# Fitting a nanobody to a PTS EIIB type-3 domain

The surface this nanobody covered was mostly helical, with exposed isoleucine, methionine, tryptophan and leucine side chains set among glutamines, aspartates, a serine and a lysine. It belongs to a PTS EIIB type-3 domain-containing protein from Gammaproteobacteria.

Target sequence: MIKILLISDTGISPQMLAQKMRDDAQARGIDVSIECRSVFDYRECAAEYDAALLAPQSRHHLRECQQSAAAAGKPLACIDPDLFWDLKSAAVLDLALSLLNNP

Starting nanobody (VHH): QWQLVESGGGLVQAGGSLRLSCTASGFTFSNYDMAWYRQTAGNEREWVAFIDTGGSTYYAKSVKGRFTISRDNAKNTVYLQMNSLKPEDTAVYYCATFGFDPETGRLVMYWGQGTPVTVSS

Predicted complex (target, then binder):
């Protein structure tokens, strides 16, 4: 099972996007888990996930998240604000999967 | 029951300004993030602006620098100030929030009825 992390501040919008990404993965038959964690947890949990996505409202933490990802040997990308708040869940899921194909 | 009512739409010349309002009822407004979306005929609704409970604001690339979202928790109202309007901004504007559907337990969006904005060239 592929484990994807969505890094964000607390709130409903990251969970709404994650919910839609799970629905898309199920419809495509992709065995993936998608979890939301805060930026402040990522350093200690980065190794648990295959790839991470940083929500745009937490972009100010990008350098810190990049350091944690590098220490764990894991890929990380920031989500475009338009994709995030338009809830373009299929595109965001594809972004996450592309990170695994280009380590 | 959750209700969102938009107002302030109308006809305006390109380069002009409009201020939209959205009044909320049926929920504790200050606990919820608010957003504006818009829809042109034959297209999906697209995101315009977002404001969280702490007052942080975010904008779609197409409106950044021209539109300003704000909220007044005492009046249960979210605003969209639209400046330097273009014909491409012509749409029905909706305010929205996210919440849990008590019947399914899933996250859903709650929408207002929309307020039409027409920007003529």
């Amino acid at each position: 099972m592929i484990k994807i992390l969505l890094i964000s501040d607390t709130g409903i919008s990251p969970q709404m996007l994650a919910q839609k990404m799970r629905d898309d993965a199920q419809a495509r038959g992709i065995d993936v888990s998608i979890e939301c964690r805060s930026v402040f947890d990522y350093r200690e949990c980065a190794a648990e996930y295959d790839a991470a996505l940083l929500a745009p409202q937490s972009r100010h933490h990008l350098r810190e998240c990049q350091q944690s990802a590098a220490a764990a040997g894991k890929p990380l990308a920031c989500i475009d604000p338009d994709l995030f708040w338009d809830l373009k869940s299929a595109a965001v899921l594809d972004l996450a999967l592309s990170l695994l194909n280009n380590p | 029951q959750w209700q969102l009512v938009e107002s302030g739409g109308g006809l305006v010349q390109a380069g002009g300004s409009l201020r939209l309002s959205c009044t909320a009822s049926g929920f504790t407004f200050s606990n919820y993030d608010m957003a504006w979306y818009r829809q042109t005929a034959g297209n999906e609704r697209e995101w315009v602006a977002f404001i969280d409970t702490g007052g942080s604001t975010y904008y779609a690339k197409s409106v950044k620098g021209r539109f300003t979202i704000s909220r007044d928790n005492a009046k249960n109202t979210v605003y969209l100030q639209m400046n330097s309007l273009k014909p491409e901004d012509t749409a029905v504007y909706y305010c929205a929030t996210f919440g849990f559907d008590p019947e399914t337990g899933r996250l859903v969006m709650y929408w207002g009825q929309g307020t039409p904005v027409t920007v003529s060239s």

All the structures and binding outcomes here were computed, and none was measured. Residues are numbered sequentially along each chain, without an antibody numbering scheme.

In the starting model, the binder's CDR3 lay against the target's stretch from Ile12 to Asp23, using Phe98, Arg106 and Leu107. Binder Tyr32 in CDR1 also touched target Ile12, and binder Met109 reached target Leu87. A second patch centred on target Trp85, where binder Trp47, Phe50 and Tyr58 packed and binder Tyr37 hydrogen-bonded to the backbone. Binder Glu44 and Lys61 formed salt bridges with target Lys88 and Asp80, respectively.

Each step was made on the best design so far and compared with it. All mutations were in the binder.

## CDR3 against target Ile12 and Met16

Step 1 changed phenylalanine 98 to valine and leucine 107 to serine, and the predicted interaction with the target was greatly weakened. Phe98 had rested on target Ile12, Ser13 and Met16. Leu107 had covered target Ile12, Gln15 and Met16 while its backbone hydrogen-bonded to Gln19. The variant could not be placed reliably on the target. Shrinking both side chains probably removed too much nonpolar surface from one patch, though their separate effects were unknown. The starting design was kept.

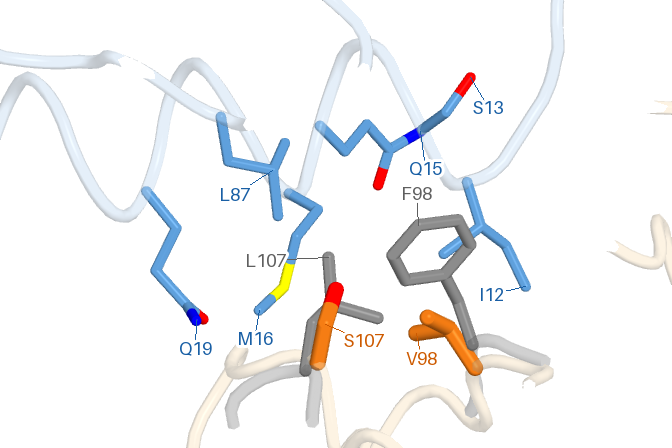
Phenylalanine 98 to valine and leucine 107 to serine, overlaid on the earlier pose, with old side chains in gray, new ones in orange and target residues, including Ile12, Met16 and Gln19, in blue. Here and below, any dashes link polar atoms that lie close in one sampled model; the discussion ignores those that don't recur across predictions.

In step 2, phenylalanine 98 to methionine together with phenylalanine 100 to tyrosine produced a gain in predicted binding. Met98 kept the contacts with target Ile12, Ser13 and Met16 and added Leu87, while binder Met109 picked up target Met16. Position 100 made no consistent contact before or after. A flexible methionine may have followed this uneven nonpolar surface better than a rigid ring, but neither mutation was tested alone. Both were carried forward.

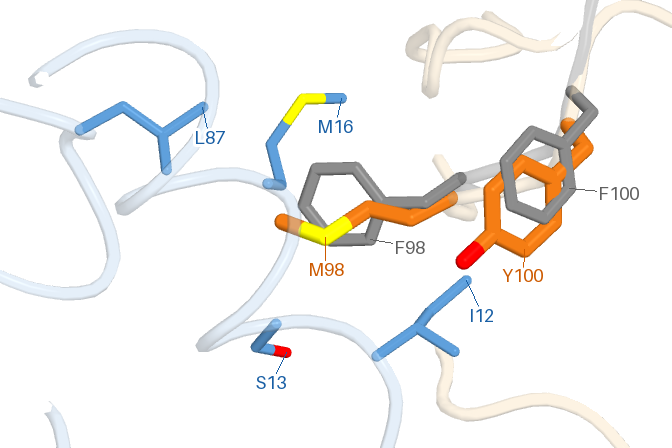
Phenylalanine 98 to methionine and phenylalanine 100 to tyrosine, with target Ile12, Ser13, Met16 and Leu87.

## The surface from target Ile12 across to Trp85

Step 3, aspartate 33 to glutamate with phenylalanine 50 to arginine, was predicted to make the nanobody bind far worse. Asp33 had only grazed target Ile12 and Ser13, whereas Phe50 had packed against target Trp85. No dependable bound arrangement emerged. Putting a charge into the aromatic cluster around that tryptophan could have been costly, but the longer acid at 33 could also have been responsible. Neither was kept.

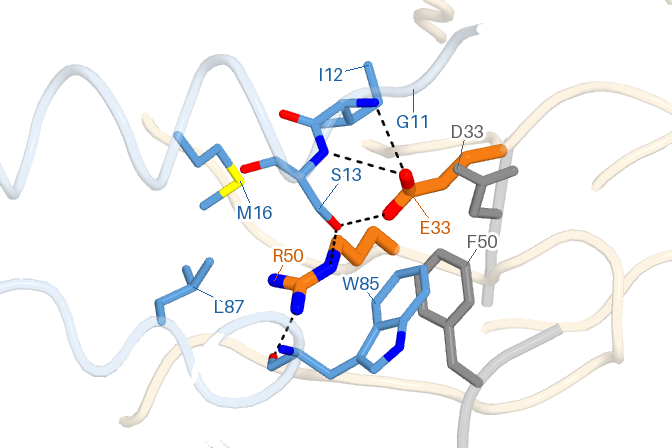
Aspartate 33 to glutamate and phenylalanine 50 to arginine, with target residues including Ile12, Ser13 and Trp85.

Step 4 was methionine 109 to tryptophan, and the predicted outcome was a large loss of affinity. Met109 had leaned on target Met16, and the variant's position on the target was too uncertain to read contacts from. The bulky, rigid indole may not have fitted where a slender chain had lain. Met109 stayed.

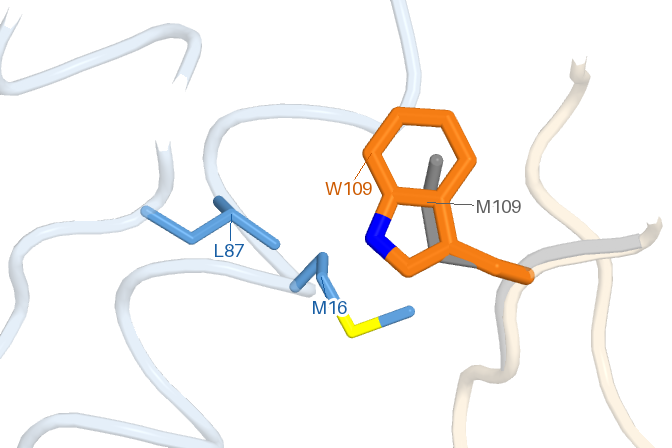
Methionine 109 to tryptophan, with target Met16 and Leu87.

What leucine 107 to valine produced in step 5 was much weaker modelled binding. Leucine had spanned target Ile12, Gln15 and Met16, with its backbone bonded to Gln19, while valine gave no convincing complex. Valine is also hydrophobic, but it is shorter and branches next to the backbone, which suggested that reach and shape mattered here. The mutation was dropped.

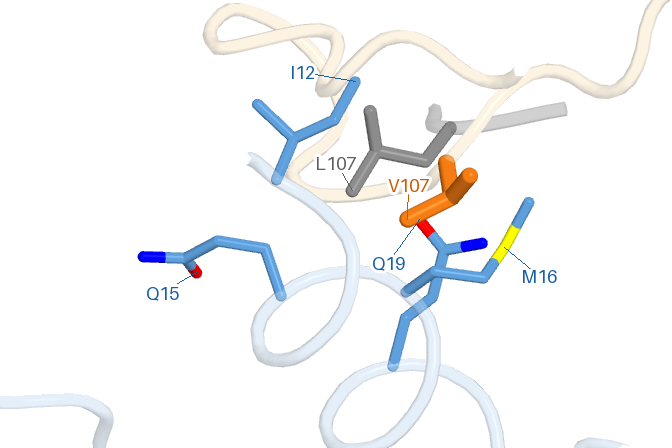
Leucine 107 to valine, overlaid on the earlier pose, with target Ile12, Gln15, Met16 and Gln19.

In the aspartate 33 to isoleucine variant of step 6, the computed interaction was greatly weakened. Asp33 had made only glancing contact with target Ile12 and Ser13, and the variant had no reliable placement, so the contacts did not explain the loss. The aspartate may have helped hold the binder's loops in shape, and it was retained.

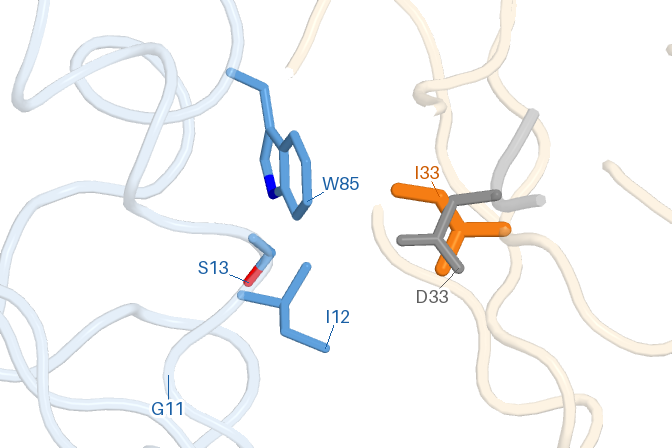
Aspartate 33 to isoleucine, with target Gly11, Ile12, Ser13 and Trp85.

## Around target Gln19, Asp23 and Gln57

Introduced into the best design so far in step 7, arginine 106 to lysine produced a large loss in predicted binding. Arg106 had lain along target Gln19 and formed a salt bridge with Asp23. Lysine preserved the charge, yet the binding mode became uncertain. Arginine's longer reach and flat guanidinium group, which can donate paired hydrogen bonds to a carboxylate, were plausible reasons for the difference. Lysine was not adopted.

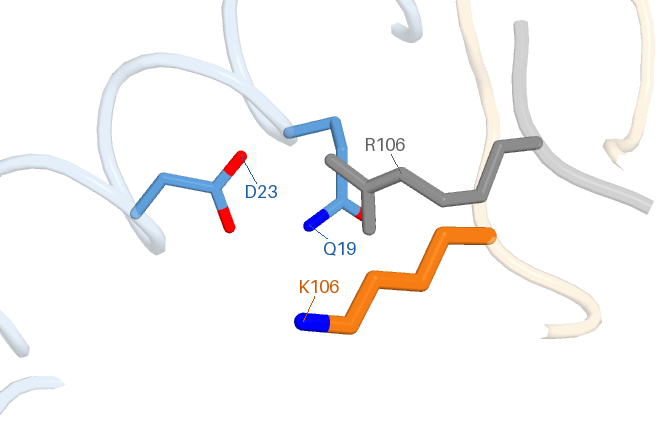
Arginine 106 to lysine, with target Gln19 and Asp23.

Step 8 combined tyrosine 58 to aspartate with methionine 109 to glutamine, and the resulting nanobody was expected to bind far worse. Tyr58 had packed against target Gln57 and Trp85, and Met109 against target Met16. No trustworthy pose remained. Both mutations replaced good packing surfaces with more polar groups, and Asp58 added negative charge near an already acidic patch. Either could have caused the loss, and both were discarded.

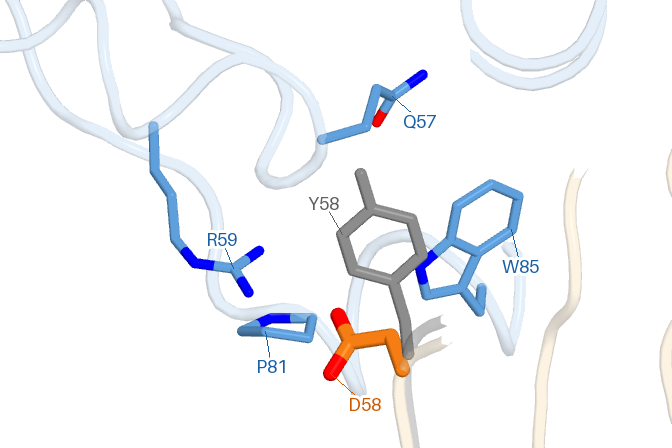
Tyrosine 58 to aspartate, with target Gln57, Arg59, Pro81 and Trp85.

For arginine 106 to tyrosine, in step 9, the prediction was a large drop in affinity. The variant's contacts could not be assigned with confidence. A tyrosine ring might in principle lie against target Gln19, but it could not replace the salt bridge to Asp23, so bulk without charge appeared insufficient. Arg106 remained.

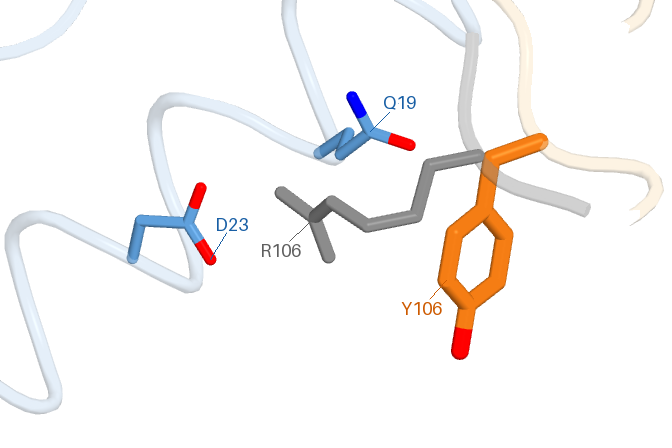
Arginine 106 to tyrosine, overlaid on the earlier pose, with target Gln19 and Asp23.

What arginine 106 to glutamine gave in step 10 was much weaker predicted binding. Glutamine can hydrogen-bond, but it is neutral and shorter than arginine, and no well-defined complex resulted. Taken with lysine and tyrosine, this suggested that target Gln19 and Asp23 favored arginine's charge and geometry together. The best design so far was unchanged.

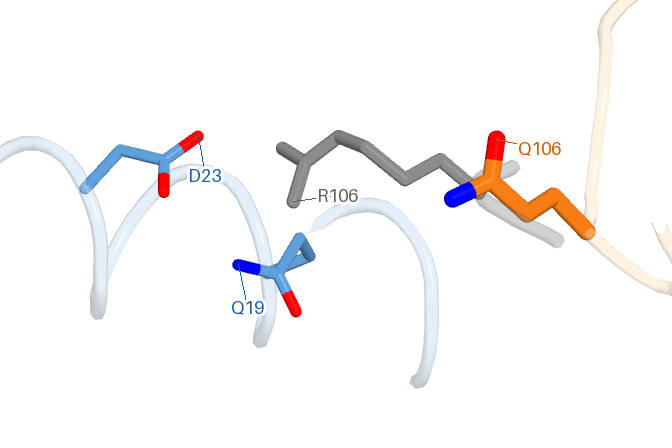
Arginine 106 to glutamine, with target Gln19 and Asp23.

## Packing beside target Met16 and Trp85

In the valine 108 to alanine variant of step 11, the predicted interaction was strengthened. Both side chains merely brushed target Met16, so direct contacts did not account for the gain. Removing a branched side chain between binder Leu107 and Met109 might have let the loop settle more easily. Ala108 was carried forward.

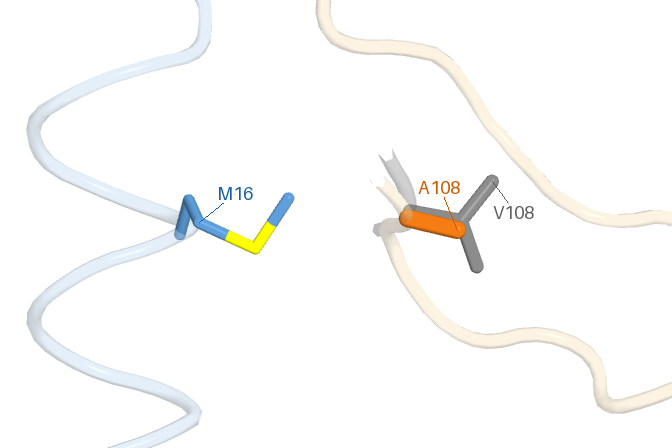
Valine 108 to alanine, with target Met16.

In step 12, phenylalanine 50 to valine produced a gain in computed binding. Val50 still packed against target Trp85, and binder Trp47 gained a hydrogen bond to target Asp82. Meanwhile, binder Lys61 lost its salt bridge to target Asp80, and binder Met98 lost contact with target Ile12. The smaller nonpolar side chain may have let the nanobody seat itself differently around the tryptophan, in a trade that was favorable overall. Val50 joined the best design so far.

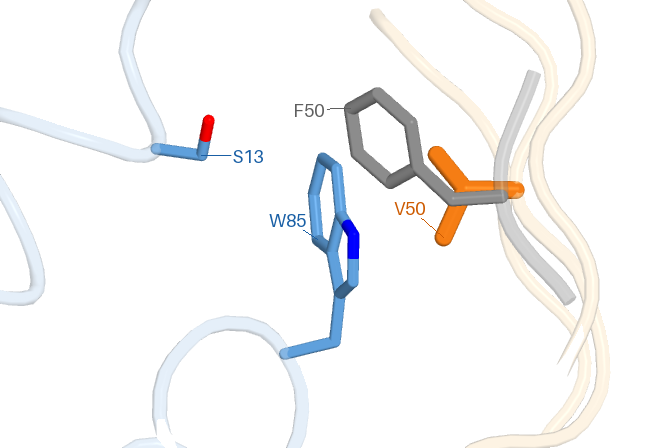
Phenylalanine 50 to valine, with target Ser13 and Trp85.

## CDR3 along target Ile12 to Asp23

Step 13, methionine 98 to leucine, was predicted to make the nanobody bind worse. Leu98 kept target Ser13 and Met16 and touched Ile12, but no longer reached Leu87. Binder Tyr32 and Leu107 also lost their packing against target Ile12. The branched leucine may have disturbed those neighbours while failing to bridge the two parts of the site as methionine had. Met98 was kept.

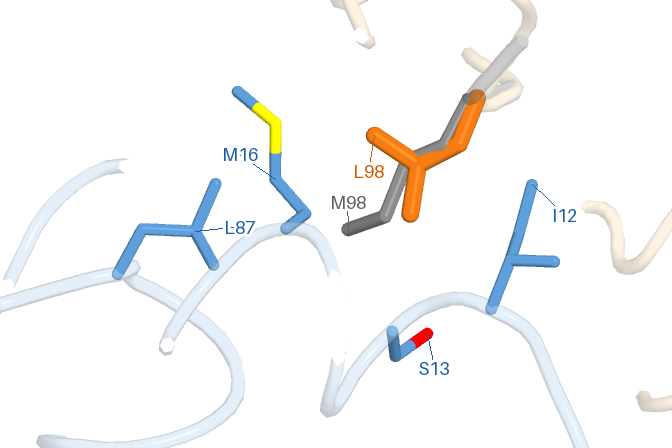
Methionine 98 to leucine, with target Ile12, Ser13, Met16 and Leu87.

Step 14 paired methionine 98 to tyrosine with leucine 107 to isoleucine, and the predicted outcome was a large loss of affinity. Tyr98, like leucine before it, contacted target Ile12, Ser13 and Met16 but missed Leu87. Ile107 retained the contacts of Leu107, including the backbone hydrogen bond. Elsewhere, binder Tyr32 came away from target Ile12, binder Met109 left target Leu87, and binder Trp47 lost its hydrogen bond to target Asp82. These scattered losses suggested a poorer overall fit, which could not be pinned on either mutation. Both were dropped.

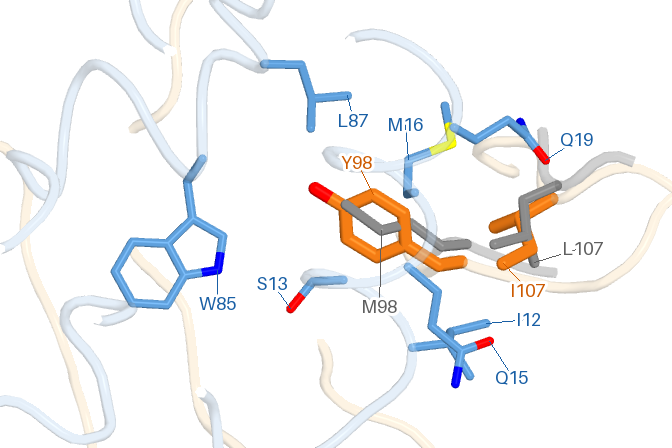
Methionine 98 to tyrosine and leucine 107 to isoleucine, with target residues including Ile12, Met16, Gln19 and Leu87.

What arginine 106 to threonine produced in step 15 was far weaker modelled binding. The short, neutral Thr106 made no lasting contact, giving up both target Gln19 and Asp23. Binder Leu107 lost its backbone hydrogen bond to target Gln19, and binder Met109 lost target Leu87. New packing between binder Tyr100 and target Ile12 did not compensate. Arg106 thus seemed to help position the adjoining loop, and it stayed.

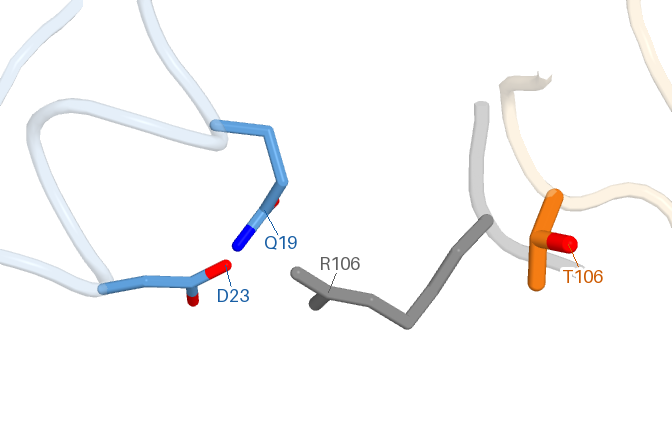
Arginine 106 to threonine, with target Gln19 and Asp23.

In the leucine 107 to arginine variant of step 16, the predicted interaction was greatly weakened. Leucine had sat against target Ile12, Gln15 and Met16, whereas the variant found no credible pose. That largely nonpolar spot probably offered little to repay the cost of taking a charged group out of water. The mutation was not kept.

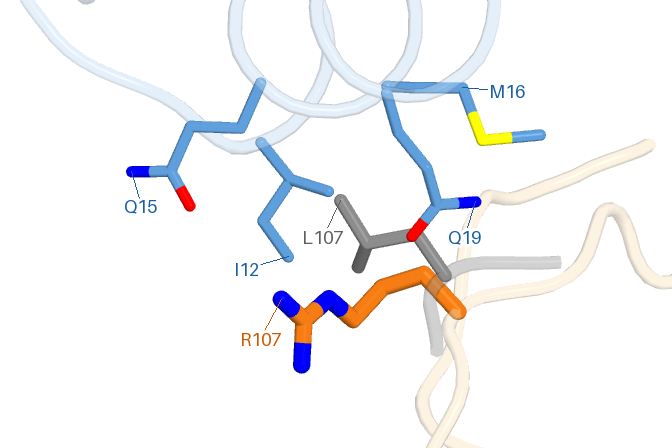
Leucine 107 to arginine, overlaid on the earlier pose, with target Ile12, Gln15, Met16 and Gln19.

## The whole interface

The best design overall came from step 12 and carried phenylalanine 50 to valine, phenylalanine 98 to methionine, phenylalanine 100 to tyrosine and valine 108 to alanine. It was predicted to bind far better than the starting nanobody, with a confidently modelled interface. In that model, binder Tyr100 hydrogen-bonded to target Gln15, although it had shown no consistent contact when introduced.

Final sequence: QWQLVESGGGLVQAGGSLRLSCTASGFTFSNYDMAWYRQTAGNEREWVAVIDTGGSTYYAKSVKGRFTISRDNAKNTVYLQMNSLKPEDTAVYYCATMGYDPETGRLAMYWGQGTPVTVSS

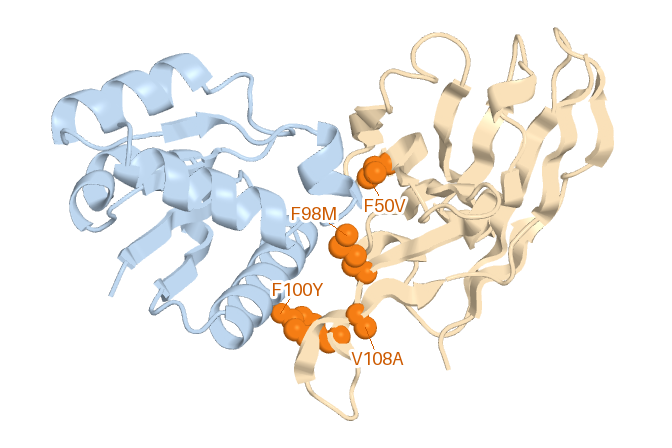
The whole final complex, with the target in pale blue, the binder in pale orange and the side chains that differ from the start as orange spheres.

In the binder's CDR3, the predictions favored arginine at 106 for target Gln19 and Asp23, and leucine at 107 for target Ile12, Gln15 and Met16, with its backbone bonded to Gln19. They favored flexible methionines at 98 and 109, both reaching target Met16 and Leu87, and a small alanine at 108. Around target Trp85, they preferred a compact valine at binder position 50, alongside Tyr37, Trp47 and Tyr58. Of those aromatics, the first two were never varied and Tyr58 was changed only in a pair, so their case rested mainly on modelled contacts.

The single mutations argued against lysine, tyrosine, glutamine or threonine at binder position 106, valine or arginine at 107, leucine at 98, tryptophan at 109 and isoleucine at 33. Charges at 50 and 58 were suspect too, though seen only in paired mutations. Overall, the predictions favored closely fitted nonpolar side chains flanked by an arginine salt bridge, at a site where even a chemically similar replacement could be costly.